The target is an ATP diphosphatase from Bacteroidota, possibly a single domain of it.

Target sequence: MGGVPVSLPALVKAMRIQEKARGAGFDWENKAQVWEKVEEELEEFKSEYQLKEEQAINQEKATAEFGDLLFSLINFARFIDINPEEALEKTNLKFIKRFKYLEQEAGKTGKSLAQMTLAEMDVYWEQAKKEF

Starting minibinder sequence: QNYYYEQVGFFYYKKDGIDFYLYVYRVTDDDGNFGYVIQVLIVDDDDNAIYLVYVLEYNKEYTEDELKDKAEYLVDEYLAQ

The predicted pose of the binder on its target:
Amino acid sequence: MGGVPVSLPALVKAMRIQEKARGAGFDWENKAQVWEKVEEELEEFKSEYQLKEEQAINQEKATAEFGDLLFSLINFARFIDINPEEALEKTNLKFIKRFKYLEQEAGKTGKSLAQMTLAEMDVYWEQAKKEF
Amino acid sequence: QNYYYEQVGFFYYKKDGIDFYLYVYRVTDDDGNFGYVIQVLIVDDDDNAIYLVYVLEYNKEYTEDELKDKAEYLVDEYLAQ
Repeated sequence: MGGVPVSLPALVKAMRIQEKARGAGFDWENKAQVWEKVEEELEEFKSEYQLKEEQAINQEKATAEFGDLLFSLINFARFIDINPEEALEKTNLKFIKRFKYLEQEAGKTGKSLAQMTLAEMDVYWEQAKKEF
Repeated sequence: QNYYYEQVGFFYYKKDGIDFYLYVYRVTDDDGNFGYVIQVLIVDDDDNAIYLVYVLEYNKEYTEDELKDKAEYLVDEYLAQ
């Protein structure tokens, strides 16, 4: 059975980079150090986005800081044996199922989602959470 | 002919040092025909990656359990080659 060669998706690639670095002896000592890095990267991202309301956000810098935050979260997931592609994709499917429920319930009333208030949508969203 | 994809499932397996990421779609066309498609990303220990696409029986509905069984079969078939 053959296939088409591909580059690794970004989440999977980040996992593999970190695993190779660990194999070469470059790694954190424990998960607490990794979590401190996550907090550091979160604060760096927040600083770029939240503090520049008066000026245009430096989009290139904000993108880089967000990438660093994601990379640090993937690294923490590695320390606690979570596969981040599996985790995120399961969340994506959960959201898709809940949103489809919302669309179906709106359709029963003859409304599009654009015709609903957020409060009305929240009622159906809470119902969807009980099933999906 | 237009095709409309709805993702309906996802499975992950690690077997024999190989990661398998299986993305399951229900695909419909303009005429109301449908089919299930499973896209498989396969990553070995050397970071070689390939993408396979499997199309299941046309106009046949599958339950989540049946899709899981298909996913497991596809993983086993790959490893048997």

All structures here are modelled, and all effects on binding are predicted from them rather than measured.

## Trial 1

With D19E, Y21H and D44R, the binder is predicted to hold the target far more loosely. In the parent sequence, meaning the best design so far, Tyr21 rests against target Val12 and Glu85 and hydrogen-bonds to Asn83. Binder Asp19 and the backbone of Asp44 both engage target Arg16. The variant cannot be placed reliably, so we can only infer a cause: histidine may fall short of tyrosine's contacts, and the new arginine may repel Arg16. We keep the parent.

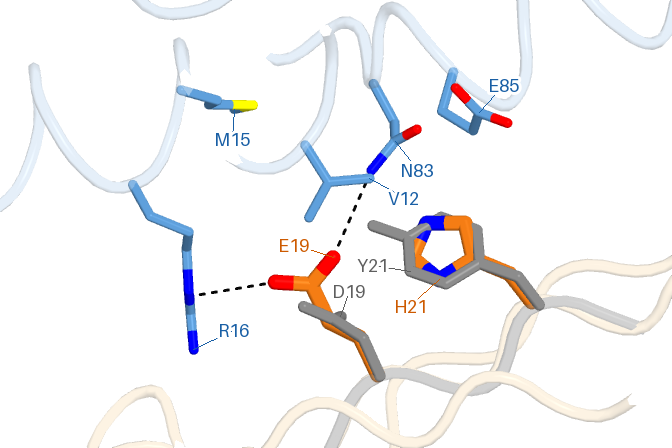
Y21H and D19E near target Val12, Arg16, Asn83 and Glu85, with old side chains gray, new ones orange and target residues blue. These views use one predicted model apiece and draw its polar contacts as dashes; the text goes by what most predictions agree on, which may be fewer bonds.

## Trial 2

Predicted effect on affinity of Y23I, L41V and Q81Y: strongly detrimental. The parent's Tyr23 hydrogen-bonds to target Glu85 and leans on Glu89, while its Leu41 and Gln81 meet target Pro9 and Met1, respectively. No dependable complex emerges for the variant. Isoleucine has no hydroxyl and valine is shorter than leucine, so either could be responsible. The changes are dropped.

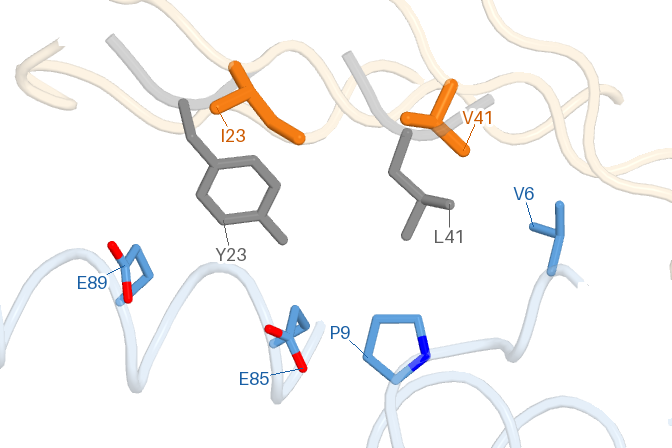
Y23I and L41V with target Val6, Pro9, Glu85 and Glu89.

## Trial 3

The computed effect of D44L, Y51D and Y78Q on binding is negative. Tyr51, in the binder's fourth strand, pairs its backbone with target Val4 and covers Val6. The backbone of binder Asp44 bonds to target Arg16, and binder Tyr78 has no lasting contact. The variant's placement is uncertain, but a charged aspartate plausibly makes a poor neighbour for a nonpolar valine. The parent sequence stays.

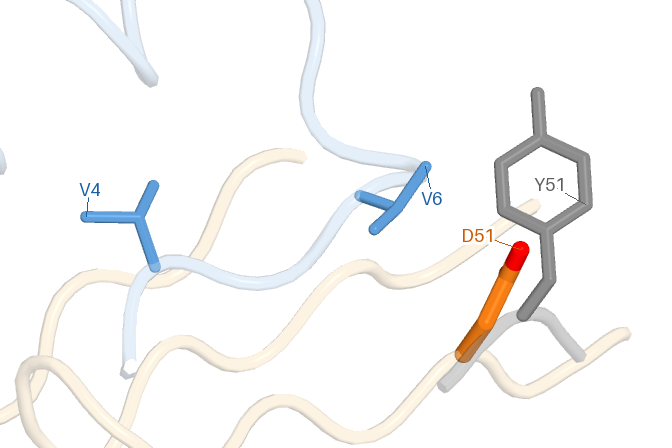
Y51D beside target Val4 and Val6.

## Trial 4

The variant with D47Y, A49H and L52Y is predicted to be a weaker binder than the parent sequence. The parent's Asp47 forms salt bridges with target Arg16 and Lys20. Its Ala49 pairs backbone to backbone with target Val6, and its Leu52 touches target Gly3. Bulkier side chains may disturb this strand pairing, although there is no reliable model of the variant to show it. We discard the set.

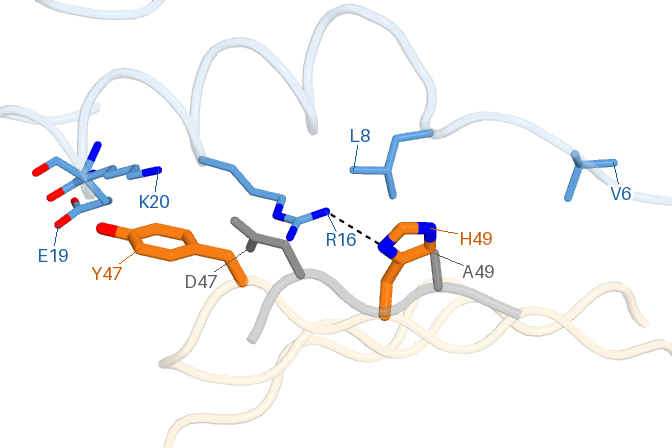
D47Y and A49H near target Val6, Leu8, Arg16 and Lys20.

## Trial 5

Predicted affinity for the variant with G9R, I50F and L52F goes down. Binder Gly9 only grazes target Leu93, while binder Ile50 and Leu52 lie over target Gly3, with Ile50 also reaching Val4. The aromatic rings may fit this stretch poorly, or arginine may crowd the space glycine leaves. The variant has no clear binding position, so the cause stays open, and we retain the parent.

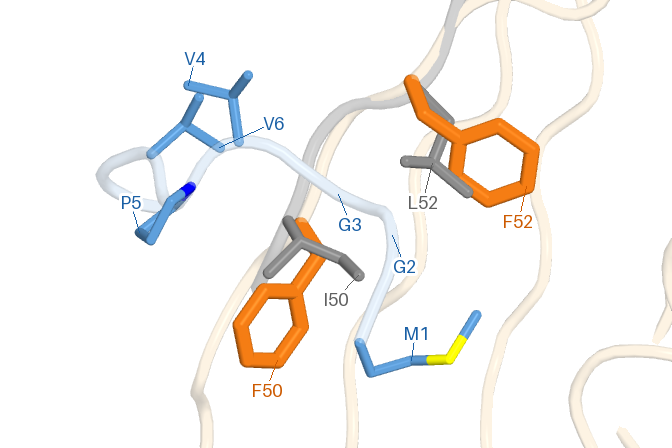
I50F and L52F along the target segment from Met1 to Val6.

## Trial 6

With G9D, Q39V and E77D in place, the binder is expected to bind about as before. Like the glycine it replaces, Asp9 only brushes target Leu93. Binder positions 39 and 77 make no persistent contact in either design, which may explain the tolerance. Binder Leu41 picks up target Leu8 without evident benefit, and the changes are not kept.

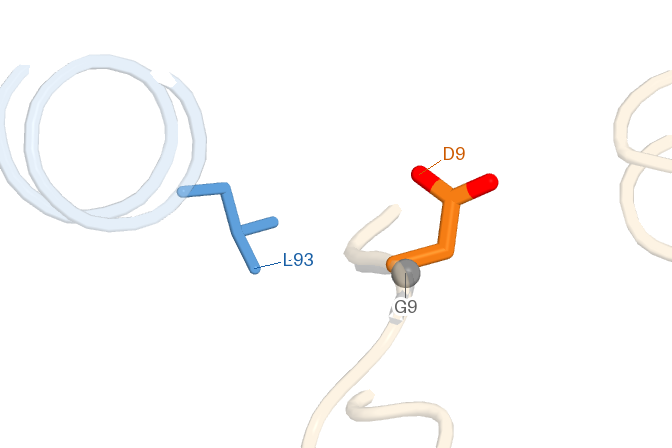
G9D next to target Leu93.

## Trial 7

Predicted effect on affinity of Q1S, Q7P and A49G: beneficial. Binder Gln7 hydrogen-bonds to target Glu89 and touches Leu93, whereas Pro7 sets its nonpolar ring against target Ile96. Binder Gly49 preserves the backbone bond to target Val6, and position 1 stays out of the interface. Elsewhere, binder Val43 gains contact with target Arg16, and binder Leu52 with target Gly2.

The proline contact may help, or losing alanine's methyl group may let the strands settle together, but the trial cannot separate these ideas. All three changes enter the parent sequence.

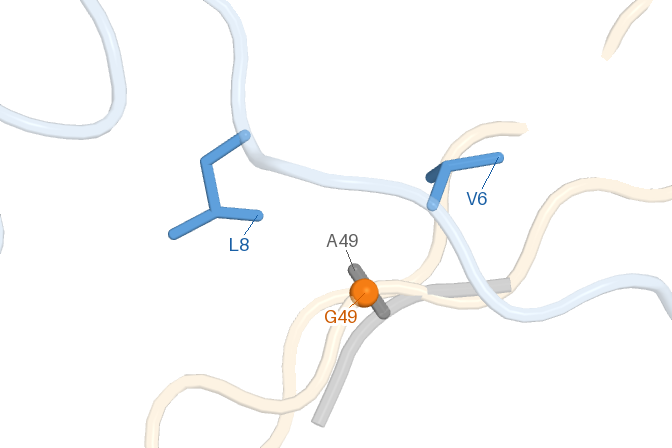
A49G beside target Val6 and Leu8.

## Trial 8

The modelled effect of D19E and V53E on binding is positive. In the current parent, Asp19 hardly reaches target Arg16. Glutamate carries the same charge on a longer side chain and forms a salt bridge there. That is the likelier explanation, since binder position 53 makes no regular contact before or after, though V53E could act indirectly. Both changes are carried forward. D19E is also part of the losing set in trial 1, so a loss need not count against every change involved.

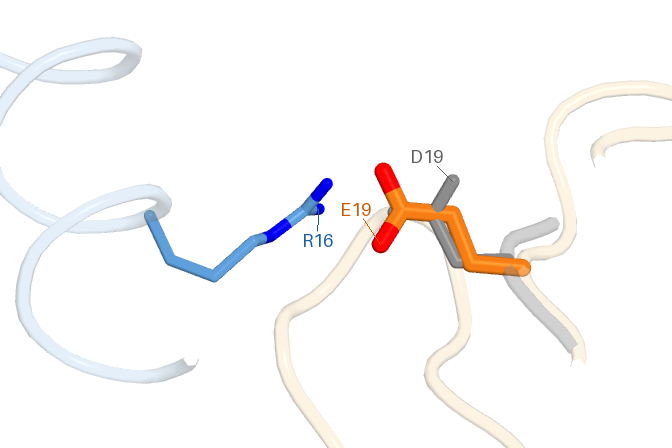
D19E with target Arg16.

## Trial 9

The variant with E19K, L41M and I50L is predicted to be a much weaker binder than the parent sequence. The parent's Glu19 pairs with target Arg16, and its Leu41 and Ile50 touch target Pro9 and Gly3. The variant yields no trustworthy complex. Charge reversal is the natural suspect, because lysine would turn attraction to Arg16 into repulsion, but the two milder changes may contribute. None is kept.

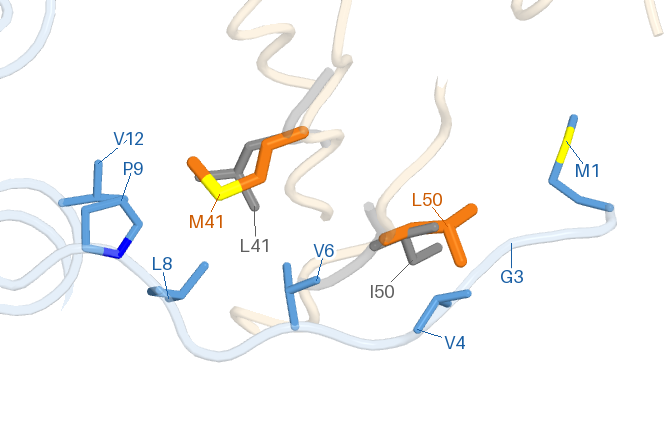
L41M and I50L near target Gly3, Val4, Leu8 and Pro9.

## Trial 10

Predicted affinity falls sharply with P7G, V8A and Y23G. Binder Gly23 loses both the hydrogen bond to target Glu85 and the contact with Glu89. Binder Gly7 gives up target Ile96 and only skims Leu93, while binder position 8 remains marginal. Besides removing contacts, glycines can destabilize a sheet, which may add to the cost. The parent sequence stands.

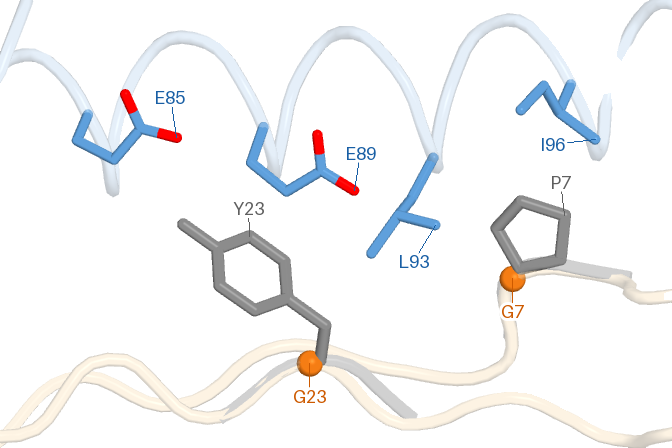
P7G and Y23G with target Glu85, Glu89, Leu93 and Ile96.

## Trial 11

Once D47Y and I50L are introduced, the binder is predicted to hold the target much as before. Tyr47 gives up aspartate's salt bridges to target Arg16 and Lys20 and instead lies against both residues and Ile17. Binder Leu50 extends the contact with target Gly3 to Val4 and Pro5. The added packing may simply offset the lost charge pairing, and we leave the parent unchanged.

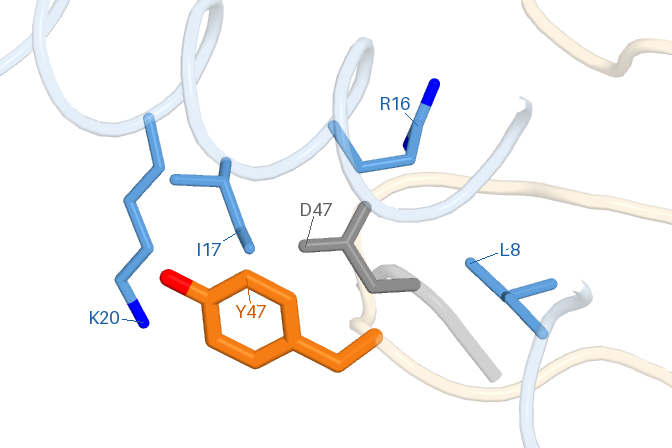
D47Y among target Leu8, Arg16, Ile17 and Lys20.

## Trial 12

Expected effect on affinity of F10E and Y21T: severely detrimental. The parent's Phe10 lies across target Glu86 and Glu89, so a glutamate here would face like charges. At binder position 21, threonine is probably too short to span target Val12, Asn83 and Glu85 as tyrosine does. Both explanations are inferences, because the variant's position on the target is unresolved. We drop the pair.

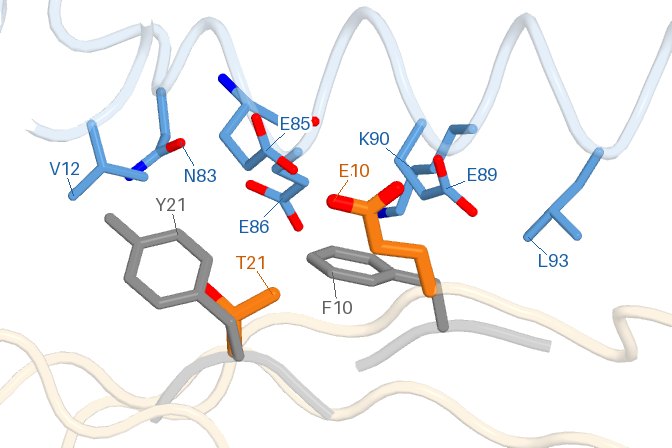
Y21T and F10E, with the variant laid onto the earlier design's pose, near target Val12, Asn83, Glu85, Glu86 and Glu89.

## Trial 13

The predicted effect of P7M, Y21N and I50M on binding is strongly negative. The parent's Pro7 and Ile50 touch target Ile96 and Gly3, and methionine at least keeps those positions nonpolar. Asparagine at binder position 21 can form hydrogen bonds but lacks the ring that covers target Val12 and Glu85. That loss may matter most, though no credible complex is available to check. The parent sequence is retained.

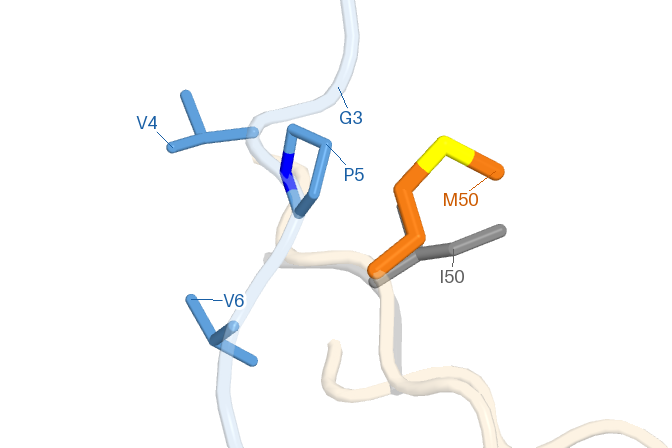
I50M beside target Gly3, Val4, Pro5 and Val6.

## Trial 14

The variant with P7F, Y21N and D47L is computed to be a far weaker binder than the parent sequence. It replaces the proline on target Ile96, the tyrosine on target Val12 and Glu85, and the aspartate paired with target Arg16 and Lys20. It finds no convincing placement and is discarded. Histidine, threonine and asparagine at binder position 21 all accompany large losses, which suggests that Tyr21 matters, although none of these trials changes it alone.

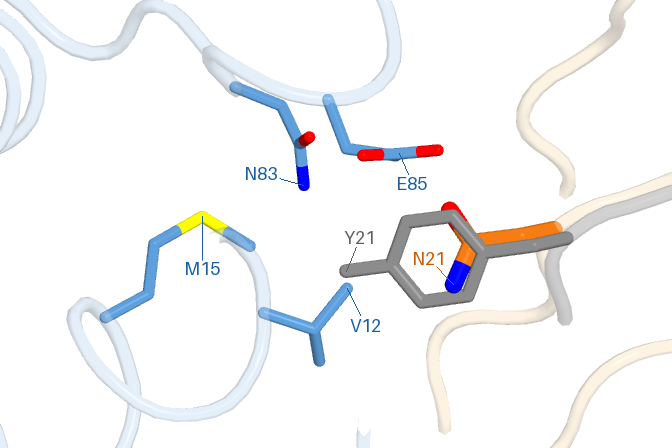
Y21N, with the variant laid onto the earlier design's pose, near target Val12, Met15, Asn83 and Glu85.

## Trial 15

Predicted affinity for the variant with D47Y, N48Y and Y51M goes up. Binder Tyr47 trades the salt bridges for contact with target Lys13 and Ile17 and a bond between its backbone and that of target Leu8. Binder Tyr48 covers target Val6 and Ser7, where asparagine has no stable contact. Binder Met51 preserves the backbone pairing with target Val4 and the contact with Val6.

Other binder residues adjust too. Asp46 forms a salt bridge with target Lys20, Leu41 reaches target Leu8 and Ile50 reaches target Pro5, while Asp44 loses its backbone bond to target Arg16. Since D47Y brings no net gain alongside I50L in trial 11, its partners here probably matter. All three changes join the parent sequence.

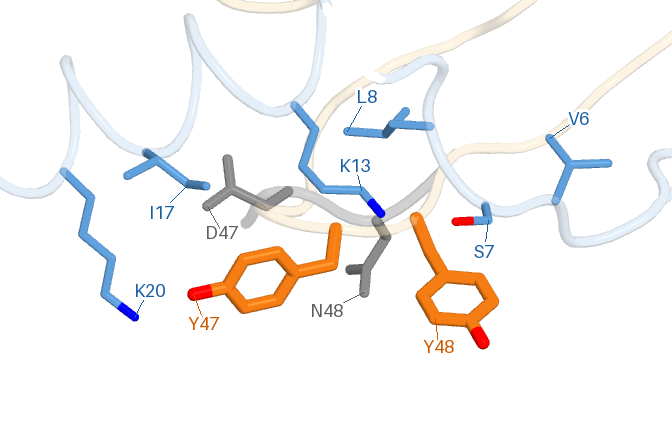
D47Y and N48Y, with the old binder laid onto the new pose, near target Val6, Ser7, Leu8, Lys13 and Ile17.

## Trial 16

With D45E and I50L, the binder is modelled as binding about as tightly as before. The backbone at binder position 45 now bonds to target Lys20 as well as Arg16, and binder Tyr47 gains contact with both. In exchange, binder Glu19 and Asp46 lose their salt bridges, Leu41 leaves target Leu8, and Leu50 keeps target Pro5 but not Gly3. The gains and losses appear to cancel, so the parent stays.

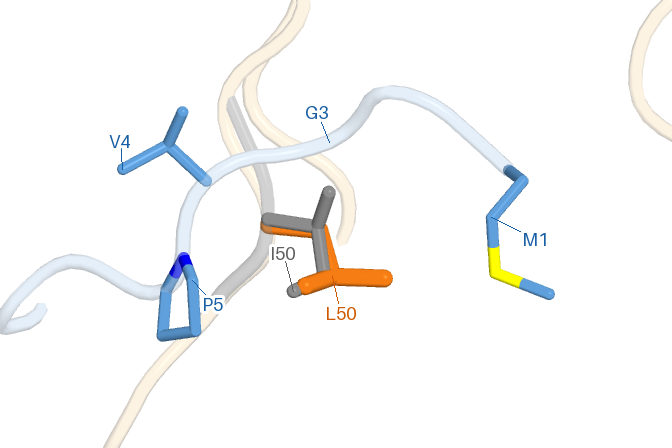
I50L with target Met1, Gly3, Val4 and Pro5.

## Trial 17

Predicted effect on affinity of E6D, L41F and G49E: highly detrimental. Binder Asp6 keeps the salt bridge to target Lys100 but loses the accompanying packing, and binder Phe41 only grazes target Ser7 and Pro9. Binder Glu49 touches target Ser7 and Leu8 and bonds to the Leu8 backbone, but no longer pairs with Val6.

Binder Tyr47 also loses target Leu8 and Lys13, and binder Glu19 loses its salt bridge. The larger residues at 41 and 49 probably push the paired strands out of alignment. We reject the set.

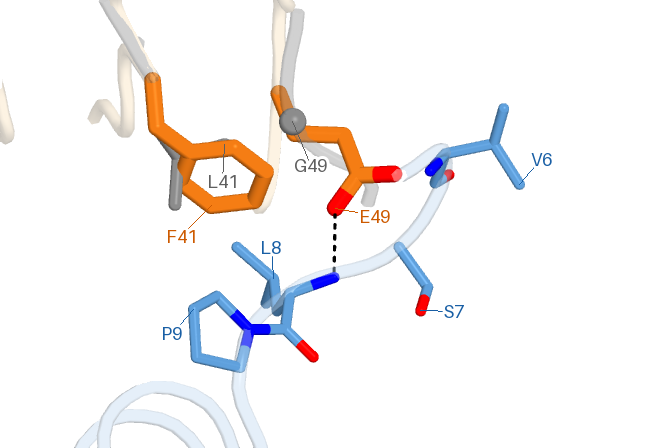
G49E and L41F beside target Val6, Ser7, Leu8 and Pro9.

## Trial 18

The computed effect of D46P, Y48F and L52F on binding is negative. Binder Pro46 touches target Lys20 but cannot form aspartate's salt bridge. Binder Phe48, lacking only tyrosine's hydroxyl, makes just glancing contact with target Val6, Ser7 and Leu8, and binder Leu41 loses Leu8. Binder position 52 shifts from target Gly3 to Met1, which binder Glu77 also reaches. These contacts at the tip of the target chain apparently do not repay the losses, and the parent is kept.

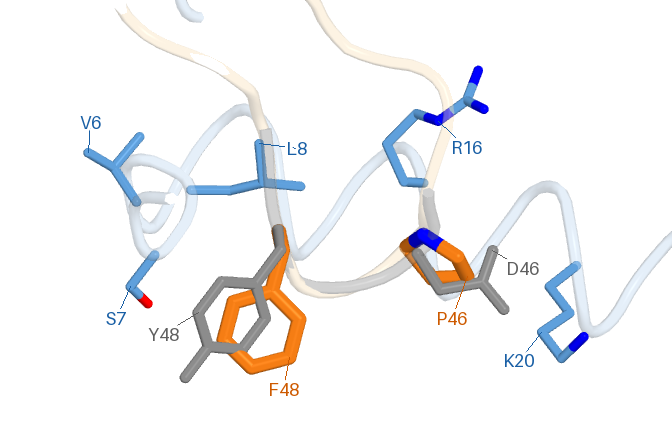
D46P and Y48F near target Val6, Ser7, Leu8 and Lys20.

## Trial 19

Predicted affinity drops steeply with F10H, D45Q and M51T. Binder His10 still lies on target Glu86 and Glu89, and binder Thr51 keeps methionine's contacts while adding a hydrogen bond to the backbone of target Val4. Binder Gln45 loses the backbone bond to target Arg16 and Ile50 loses target Pro5, while Tyr47 gains target Lys20. These modest shifts do not explain so large a drop. The changes are not adopted.

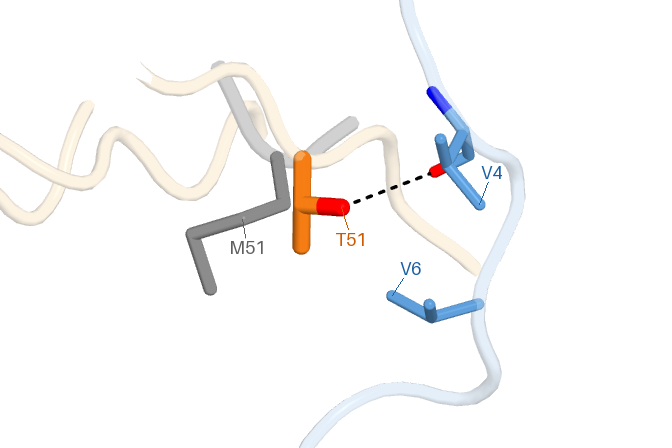
M51T beside target Val4 and Val6.

## The resulting design

The best design overall comes from trial 15 and carries Q1S, Q7P, D19E, D47Y, N48Y, A49G, Y51M and V53E. It is predicted to bind far better than the starting sequence, and its interface is modelled with confidence.

Final sequence: SNYYYEPVGFFYYKKDGIEFYLYVYRVTDDDGNFGYVIQVLIVDDDYYGIMLEYVLEYNKEYTEDELKDKAEYLVDEYLAQ

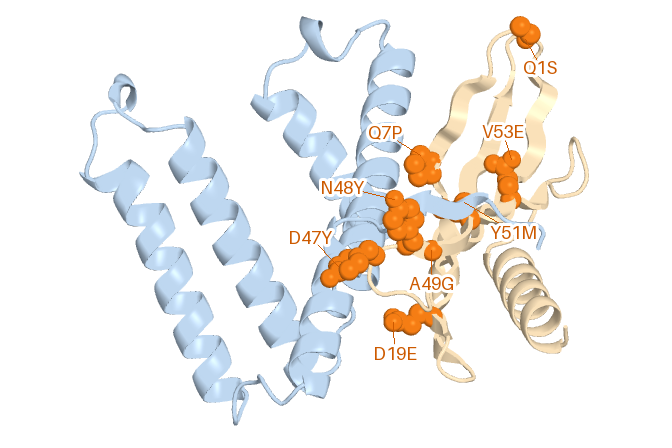
The whole final complex, with the target pale blue, the binder pale orange and side chains that differ from the start as orange spheres.

## What this target wants

The predictions favor a binder strand that pairs with the target's N-terminal segment, through backbone bonds from binder positions 47, 49 and 51 to target Leu8, Val6 and Val4. They favor tyrosines at binder positions 47 and 48, a very small residue at 49, and nonaromatic, hydrophobic side chains at 41, 43 and 50 to 52.

Against the target helix bearing Glu85, Glu86 and Glu89, the preferred binder residues are aromatic: Phe10, Tyr21 and Tyr23, with the tyrosines also supplying hydrogen bonds. Binder Pro7 adds a nonpolar contact with target Ile96. The target's Arg16, Lys20 and Lys100 are met by acidic partners, binder Glu19, Asp46 and Glu6, respectively.

Because every trial combines changes, the preferences at single positions remain inferences. With that caution, the predictions argue against replacing the binder's rings at 10, 21 and 23 with smaller or more polar groups, placing positive charge near target Arg16, adding bulk at binder positions 41, 49 or 52, and putting a short polar side chain at 51.